Nanobody design against a Bacteroidota endonuclease

Target endonuclease: MGKNGYVYIVSNTHRTMFYIGVTSDLESRAYQHENGLMKGFSKKYNCVDLIYYEVFNHIEPAIAREKVLKKWKREWKERIILEMNPEMRRLNDEVFRFN

Starting nanobody binder, numbered sequentially along the chain: QVQLQESGGGLVQAGGSLRLSCAASGSFSYNGRMGWYRQAPGKEREFVAGITGLGNTYYADSVKGRFTISRDNAKNTVYLQMNSLKPEDTAVYYCAVRVLIPGGPDTPPQPPITYWGQGTQVTVSS

This is the structural model for those sequences.
């Protein structure tokens, strides 16, 4: 019925900067980041690697979640990233891990 | 509350085909990964196939070329098309999803919980 919502985190090469976003189309948004098609903070700091995402079955909870994550200190963001993606690798290149 | 509904199992002759479905419903969030596992009598549960939120697919060596996983994101449903079935594919097939436990602004994150379906029996006769 409704479209899924996605909250995601992209990062620069050294993983020193995290950019948090929300989208209804994760594959398209990841492509835009990877190919430098975004503007603003993520482009300025070269945050192109998708390292984390969450899927919601509606967009509204994803928007609320994005706001929560933006308030979190780095340690809490790192905790959820590392649970999903222990090496903080690009997720397009990640071997599937059901964990 | 998340609910997983599996369907499509049954009895089939060797060389035949079956299509399993697993629908996730309710209010939940997850890491975009859904997968299929199977367990034959006397054996440990083993990975069969998985799909990521970006659409990447992965298969156990024993099923590559015969099984195909797909997903309908609008329905939060994954499918497992099983072709060229062999007696050794006989097992209970389980779908699985890791459901997130969302924190709040002042609540630290908690580890996700793995939910398993009830299982659906696939029996392949020789």
């Amino acid at each position: 019925m409704g479209k899924n919502g996605y909250v995601y985190i992209v990062s620069n090469t050294h993983r020193t900067m995290f950019y948090i976003g929300v989208t209804s189309d994760l594959e398209s948004r990841a492509y835009q980041h990877e190919n430098g098609l975004m503007k603003g903070f993520s482009k300025k700091y070269n945050c192109v690697d998708l390292i984390y995402y969450e899927v919601f079955n509606h967009i509204e909870p994803a928007i609320a979640r994005e706001k929560v994550l933006k308030k979190w200190k780095r340690e809490w963001k790192e905790r959820i990233i590392l649970e999903m993606n222990p090496e903080m690798r690009r997720l397009n290149d990640e071997v599937f891990r059901f964990n | 509350q998340v609910q997983l509904q599996e369907s499509g199992g049954g009895l089939v002759q060797a060389g035949g085909s079956l299509r399993l479905s697993c629908a996730a419903s309710g209010s939940f969030s997850y890491n975009g990964r859904m997968g299929w596992y199977r367990q034959a009598p006397g054996k440990e549960r083993e990975f069969v196939a998985g799909i990521t939120g970006l659409g990447n697919t992965y298969y156990a060596d024993s099923v590559k070329g015969r099984f195909t996983i797909s997903r309908d994101n609008a329905k939060n449903t994954v499918y497992l098309q099983m072709n060229s079935l062999k007696p050794e594919d006989t097992a209970v097939y389980y779908c699985a999803v890791r459901v997130l436990i969302p924190g709040g602004p002042d609540t630290p994150p908690q580890p996700p919980i793995t939910y398993w379906g009830q299982g659906t029996q696939v029996t392949v006769s020789s």

All structures and binding effects described here are computed, not measured.

1. Q: What follows from mutating the binder's glycine 50 to isoleucine, threonine 52 to tyrosine and proline 105 to glutamate? In CDR2, Gly50 has no steady contact and Thr52 grazes target Tyr53; in CDR3, Pro105 rests on target Val68 and Lys71.

A: Predicted affinity decreases sharply, and no reliable pose emerges. Crowding in CDR2 or charge beside a nonpolar patch could be responsible.

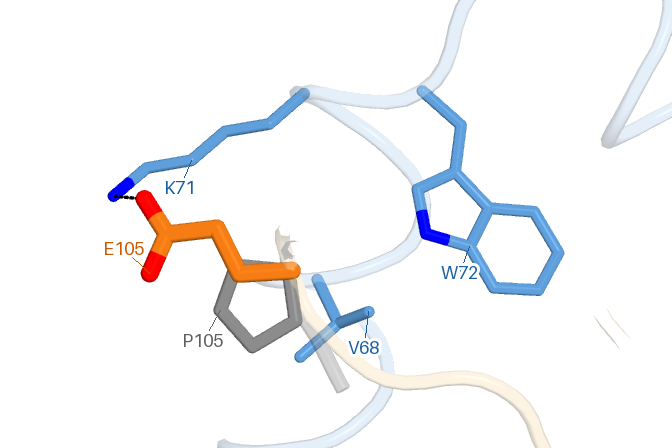
Proline 105 to glutamate near target Val68, Lys71 and Trp72, with the old side chain gray, the new orange and the target blue. In every panel, a dashed line is a polar contact in that particular model; the text counts only contacts that most of the models share.

2. Q: How does CDR3 respond to isoleucine 101, glycine 103 and proline 105 to alanine, plus threonine 107 to glycine? Besides Pro105's packing, Gly103 brushes target Arg65 and Val68, and Thr107 target Trp72 and Trp76; Ile101 has no steady partner.

A: The mutant ranks worse and cannot be placed confidently. Trading proline away and adding glycine may loosen the loop.

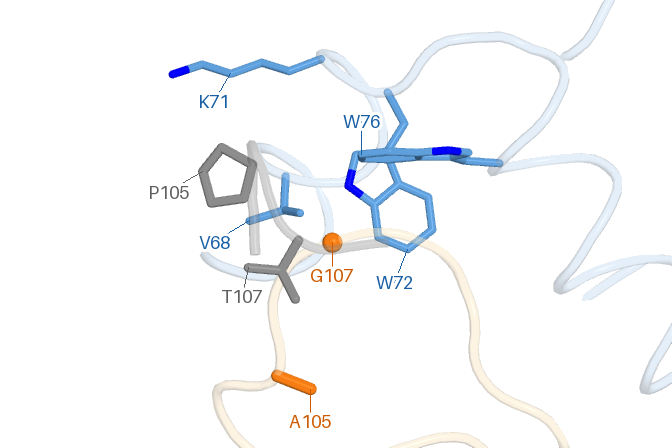
Proline 105 to alanine and threonine 107 to glycine, overlaid on the earlier pose by target Val68, Lys71 and Trp72.

3. Q: What about glycine 104 to serine, proline 105 to methionine and proline 109 to serine? Gly104's backbone hydrogen-bonds to target Trp72, and Pro109 nestles against target Trp72, Trp76, Arg79 and Ile80.

A: The calculation strongly disfavors them, leaving the pose uncertain. Proline rings stack well on tryptophan, which serine probably cannot imitate.

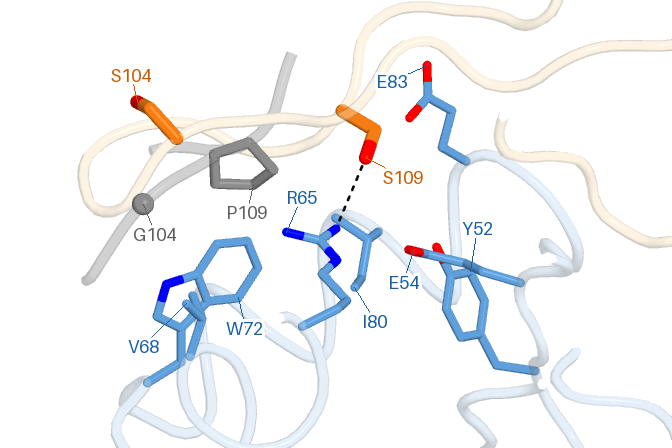
Proline 109 to serine and glycine 104 to serine, with target Val68, Trp72 and Ile80.

4. Q: Consider tyrosine 30 to aspartate, glycine 32 to isoleucine, glycine 53 to aspartate and leucine 54 to valine. In CDR1, Tyr30 packs and pairs backbones with target Val55, while Gly32 skims target Tyr53 and Val55. Gly53's backbone bonds to target Tyr53, and Leu54 meets target Leu26, Leu50 and Leu91. What happens?

A: The mutant ranks far worse, without a dependable pose. Aspartates may suit this largely nonpolar surface poorly.

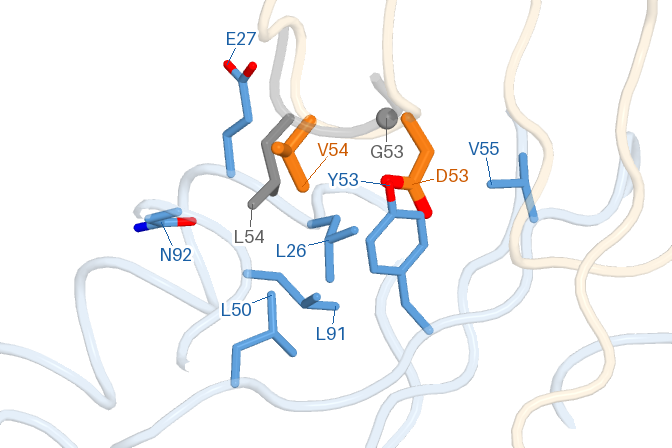
Leucine 54 to valine and glycine 53 to aspartate, overlaid on the earlier pose by target Leu26, Tyr53 and Leu91.

5. Q: What comes of glycine 32 to arginine, glycine 53 to alanine and proline 112 to arginine? Both glycines adjoin target Tyr53; Pro112 leans on target Glu83.

A: The combination is predicted to be very harmful. No convincing pose remains to explain why, although arginine might crowd position 32.

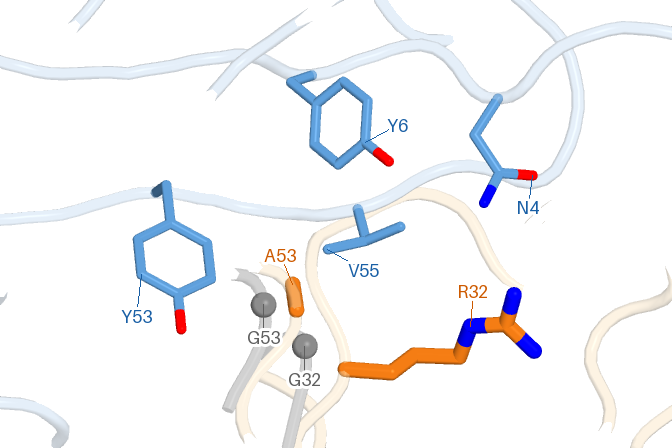
Glycine 32 to arginine and glycine 53 to alanine, overlaid on the earlier pose by target Tyr53 and Val55.

6. Q: How do threonine 52 to leucine, threonine 107 to tyrosine and proline 109 to histidine fare? The threonines touch the target lightly, while Pro109 sits against its tryptophans.

A: Predicted affinity falls steeply, and placement is unreliable. The larger rings may not fit beside target Trp72 and Trp76.

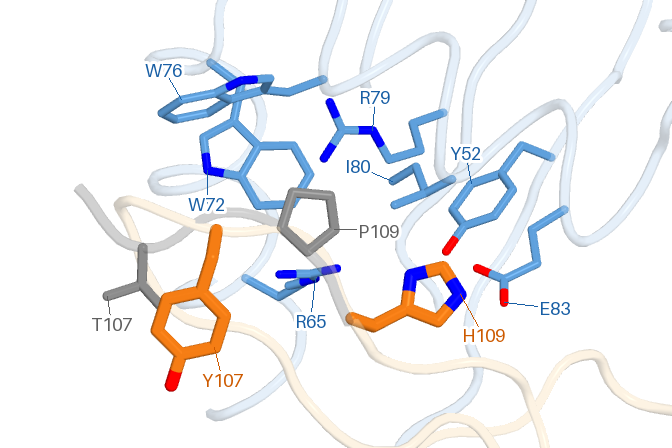
Proline 109 to histidine and threonine 107 to tyrosine, with target Trp72, Trp76 and Ile80.

7. Q: CDR1's Ser29 lies against target Phe56. What does serine 29 to alanine do?

A: Predicted affinity increases, making this the running best. Ala29 keeps the contact, and a small nonpolar group probably suits the aromatic ring better than a hydroxyl.

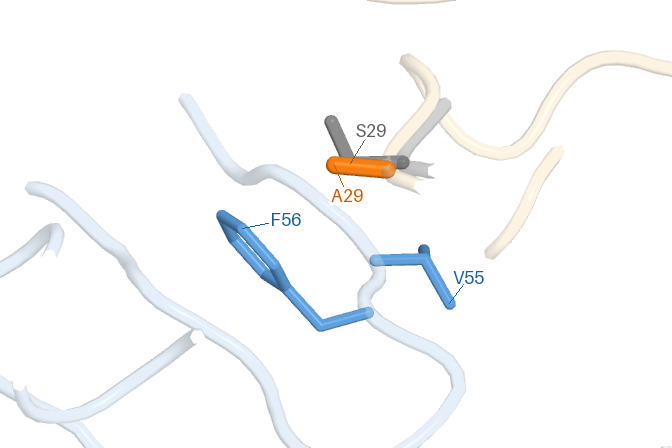
Serine 29 to alanine, with target Val55 and Phe56.

8. Q: What about asparagine 31 to aspartate, threonine 107 to serine and proline 112 to valine? Asn31 grazes target Tyr53 and Met84, Thr107 grazes the target tryptophans, and Pro112 contacts target Glu83.

A: The modelled interface deteriorates. Ser107's backbone bonds to target Trp72, but Val112 scarcely reaches Glu83 and binder Leu54 leaves target Leu50. Lost packing may outweigh the new bond.

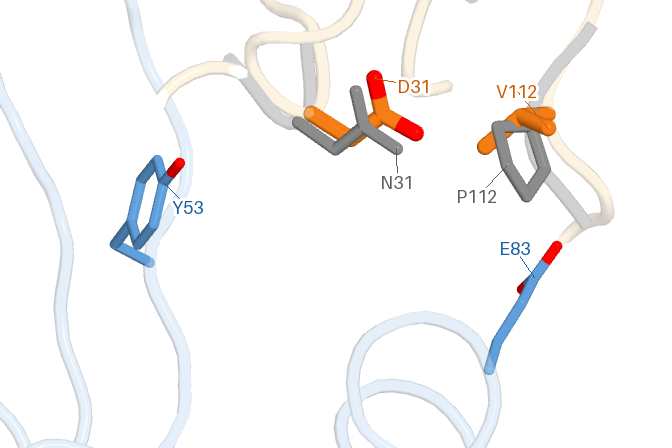
Asparagine 31 to aspartate and proline 112 to valine, with target Tyr53 and Glu83.

9. Q: Take tyrosine 30 to lysine, leucine 100 to glutamate, glycine 104 to serine and threonine 107 to asparagine. Tyr30 holds target Val55, CDR3's Leu100 meets target Glu54, and Gly104 and Thr107 adjoin target Trp72. What results?

A: This mutant is heavily disfavored by the calculation and has no trustworthy pose. Repulsion between binder Glu100 and target Glu54 may contribute.

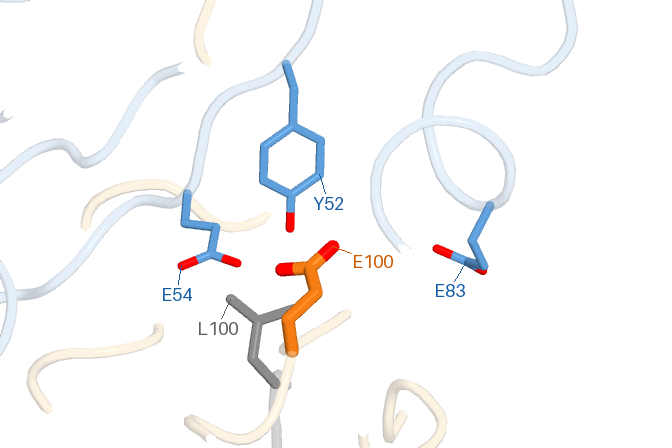
Leucine 100 to glutamate, overlaid on the earlier pose by target Tyr52, Glu54 and Glu83.

10. Q: What follows tyrosine 30 to serine, glycine 32 to leucine and glycine 104 to phenylalanine? These positions adjoin target Val55, Tyr53 and Trp72, respectively.

A: The modelled interface deteriorates greatly and the binder shifts. Phe104 keeps the backbone bond and Leu32 reaches target Glu83 and Met84. However, Ser30 loses Val55, and binder Gly26 and Phe28 release target Asn57, suggesting that CDR1 has slipped.

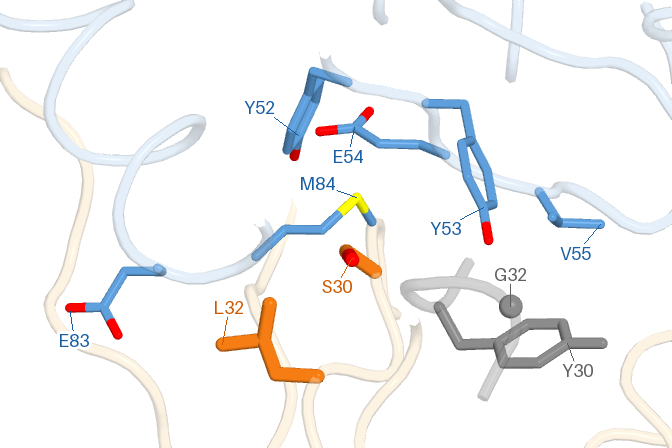
Tyrosine 30 to serine and glycine 32 to leucine, with target Tyr53, Val55 and Met84.

11. Q: How about glycine 53 to proline, leucine 54 to isoleucine, asparagine 56 to glycine and threonine 107 to valine? Gly53 bonds to target Tyr53, Leu54 contacts that ring and the target leucines, Asn56 brushes target Glu94, and Thr107 brushes the target tryptophans.

A: The mutant ranks better and becomes the running best. In a shifted pose, Pro53 packs against target Tyr53 and Val55. Ile54 meets target Tyr53, Glu94 and Val95, its backbone bonding to target Asn99. Binder Asn31 gains hydrogen bonds to target Tyr52 and Tyr53's backbone, though Tyr30 loses its Val55 packing. A closer fit along the target strand seems likely, but no mutation can be credited alone.

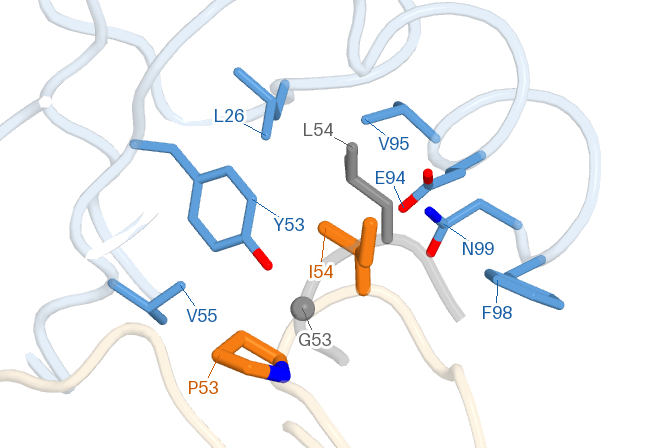
Leucine 54 to isoleucine and glycine 53 to proline, with target Tyr53, Val55, Val95 and Asn99.

12. Q: What do serine 27 to glutamine, proline 102 to leucine and threonine 114 to aspartate do? CDR1's Ser27 skims target Asn57, His58 and Pro61. In CDR3, Pro102's backbone bonds to target Arg65, and Thr114 has no steady contact.

A: The modelled interface improves, so all are carried forward. Gln27 reaches target His58, Leu102 keeps the bond while packing against target Phe56 and Arg65, and Tyr30 regains its Val55 packing. These gains apparently outweigh binder Arg98's lost salt bridge and Pro112's lost packing, both with target Glu83.

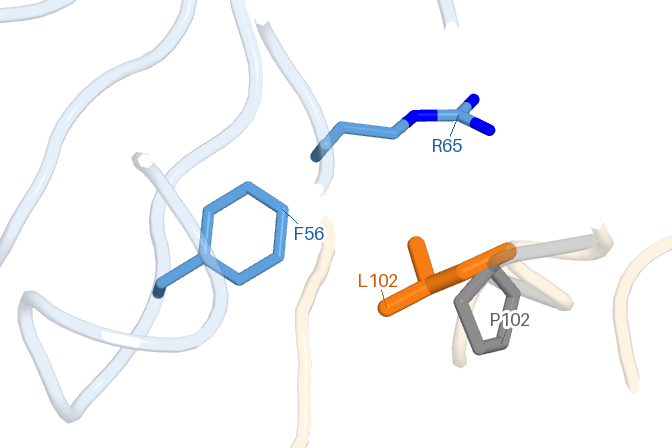
Proline 102 to leucine, with target Phe56 and Arg65.

13. Q: Tyr30 packs and pairs backbones with target Val55. What does tyrosine 30 to lysine do alone?

A: Predicted affinity decreases greatly. The pose moves, Lys30 bonds to target Asn57 instead, and binder Gly26 and Phe28 lose bonds to that residue. The aromatic ring probably helps keep CDR1 aligned.

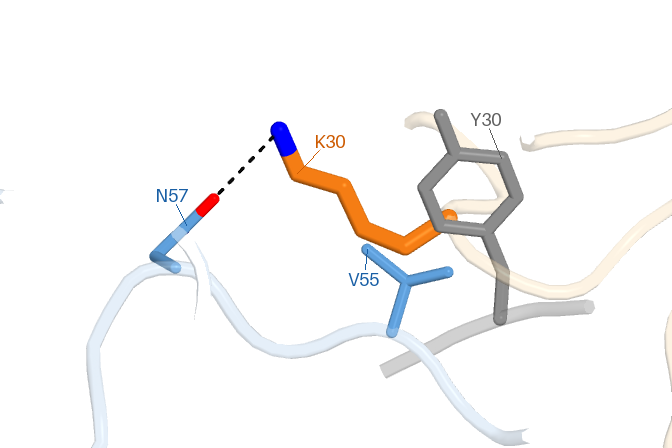
Tyrosine 30 to lysine, with target Val55 and Asn57.

14. Q: What of phenylalanine 28 to threonine, tyrosine 30 to threonine and glycine 104 to methionine? Their backbones bond to target Asn57, Val55 and Trp72, respectively, and both CDR1 rings add packing.

A: The mutant ranks much worse. Those backbone bonds survive, but the rings' packing disappears, suggesting that backbone pairing alone is insufficient.

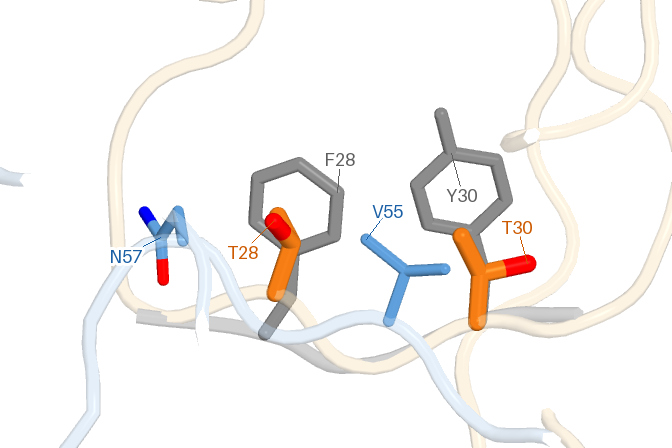
Phenylalanine 28 and tyrosine 30 to threonine, with target Val55 and Asn57.

15. Q: Pro53 rests on target Tyr53 and Val55. How does proline 53 to leucine fare?

A: It is predicted to be harmful. Leu53 additionally reaches target Tyr6, but binder Asn31 loses its bonds to target Tyr52 and Tyr53. The longer side chain may disturb that neighboring network.

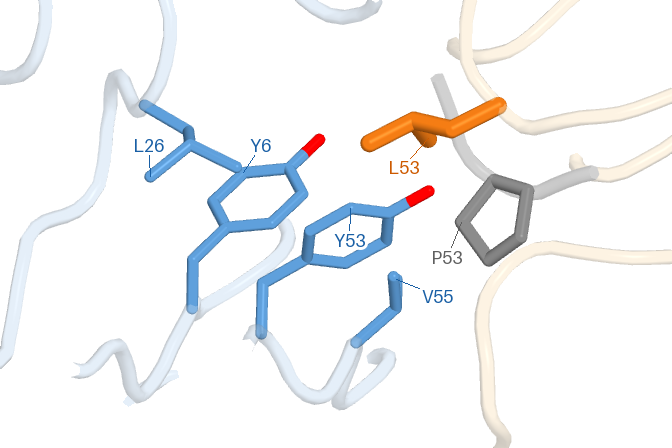
Proline 53 to leucine, with target Tyr6, Tyr53 and Val55.

16. Q: Ala29 contacts target Phe56. What happens with alanine 29 to valine?

A: The calculation strongly disfavors it. Val29 still touches Phe56, but binder Gly26 and Phe28 lose bonds to target Asn57, and Gln27 leaves target His58. Branching probably pushes the loop outward.

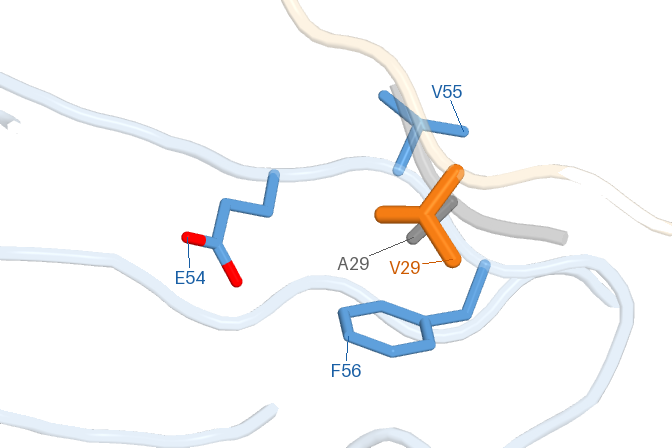
Alanine 29 to valine, with target Glu54, Val55 and Phe56.

17. Q: Pro105 lies against target Lys71. What does proline 105 to arginine do?

A: Predicted affinity drops sharply. Arg105 only skims target Val68, Trp72 and Trp76, and the pose shifts, breaking Gly26's and Phe28's bonds to target Asn57. Lost rigidity or repulsion from Lys71 could explain this.

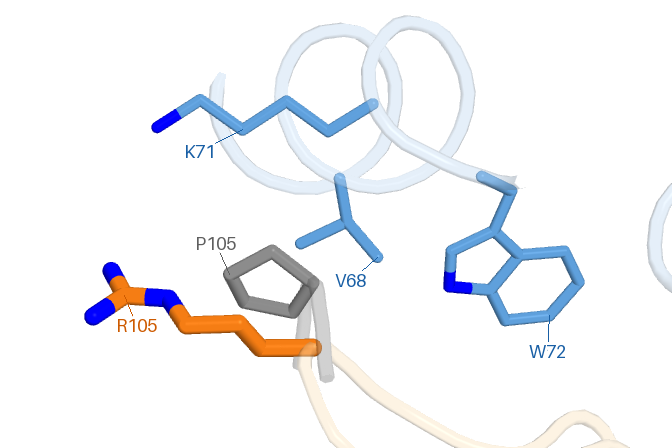
Proline 105 to arginine, with target Val68, Lys71 and Trp72.

The overall best is mutant 12, which retains the mutations from mutants 7 and 11, ranks far better than the start and has a confidently predicted interface: QVQLQESGGGLVQAGGSLRLSCAASGQFAYNGRMGWYRQAPGKEREFVAGITPIGGTYYADSVKGRFTISRDNAKNTVYLQMNSLKPEDTAVYYCAVRVLILGGPDVPPQPPIDYWGQGTQVTVSS

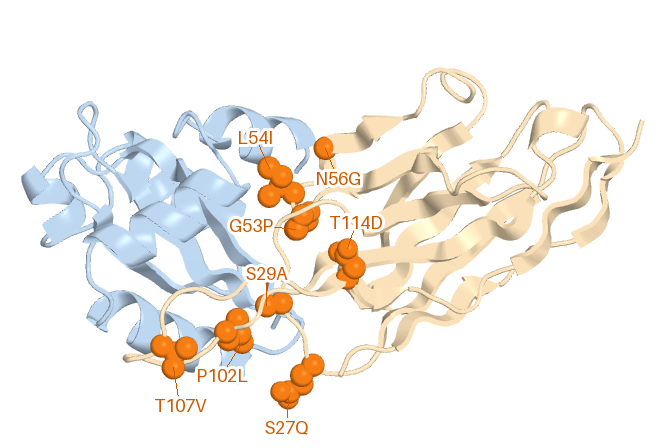
The final complex, with the target pale blue, the binder pale orange and side chains differing from the start as orange spheres.

The predictions favor a CDR1 whose backbone pairs with target Val55 and Asn57, supported by aromatic Phe28 and Tyr30, small nonpolar Ala29 against target Phe56, and hydrogen-bonding Asn31. In CDR2, they favor compact Pro53 and hydrophobic Ile54 around target Tyr53. In CDR3, they favor Leu102 against target Phe56 and Arg65, and prolines 105, 108 and 109 along target Lys71, Trp72 and Trp76. Support for Phe28, Asn31, Ile54, Leu102 and Pro109 comes only from combined mutations, and Pro108 is untested.

The calculation disfavors branching at binder position 29, losing the ring at 30, leucine at 53 and arginine at 105. It also suggests caution with acidic residues facing target Glu54, and with any new contact that costs CDR1 its hold on the target strand.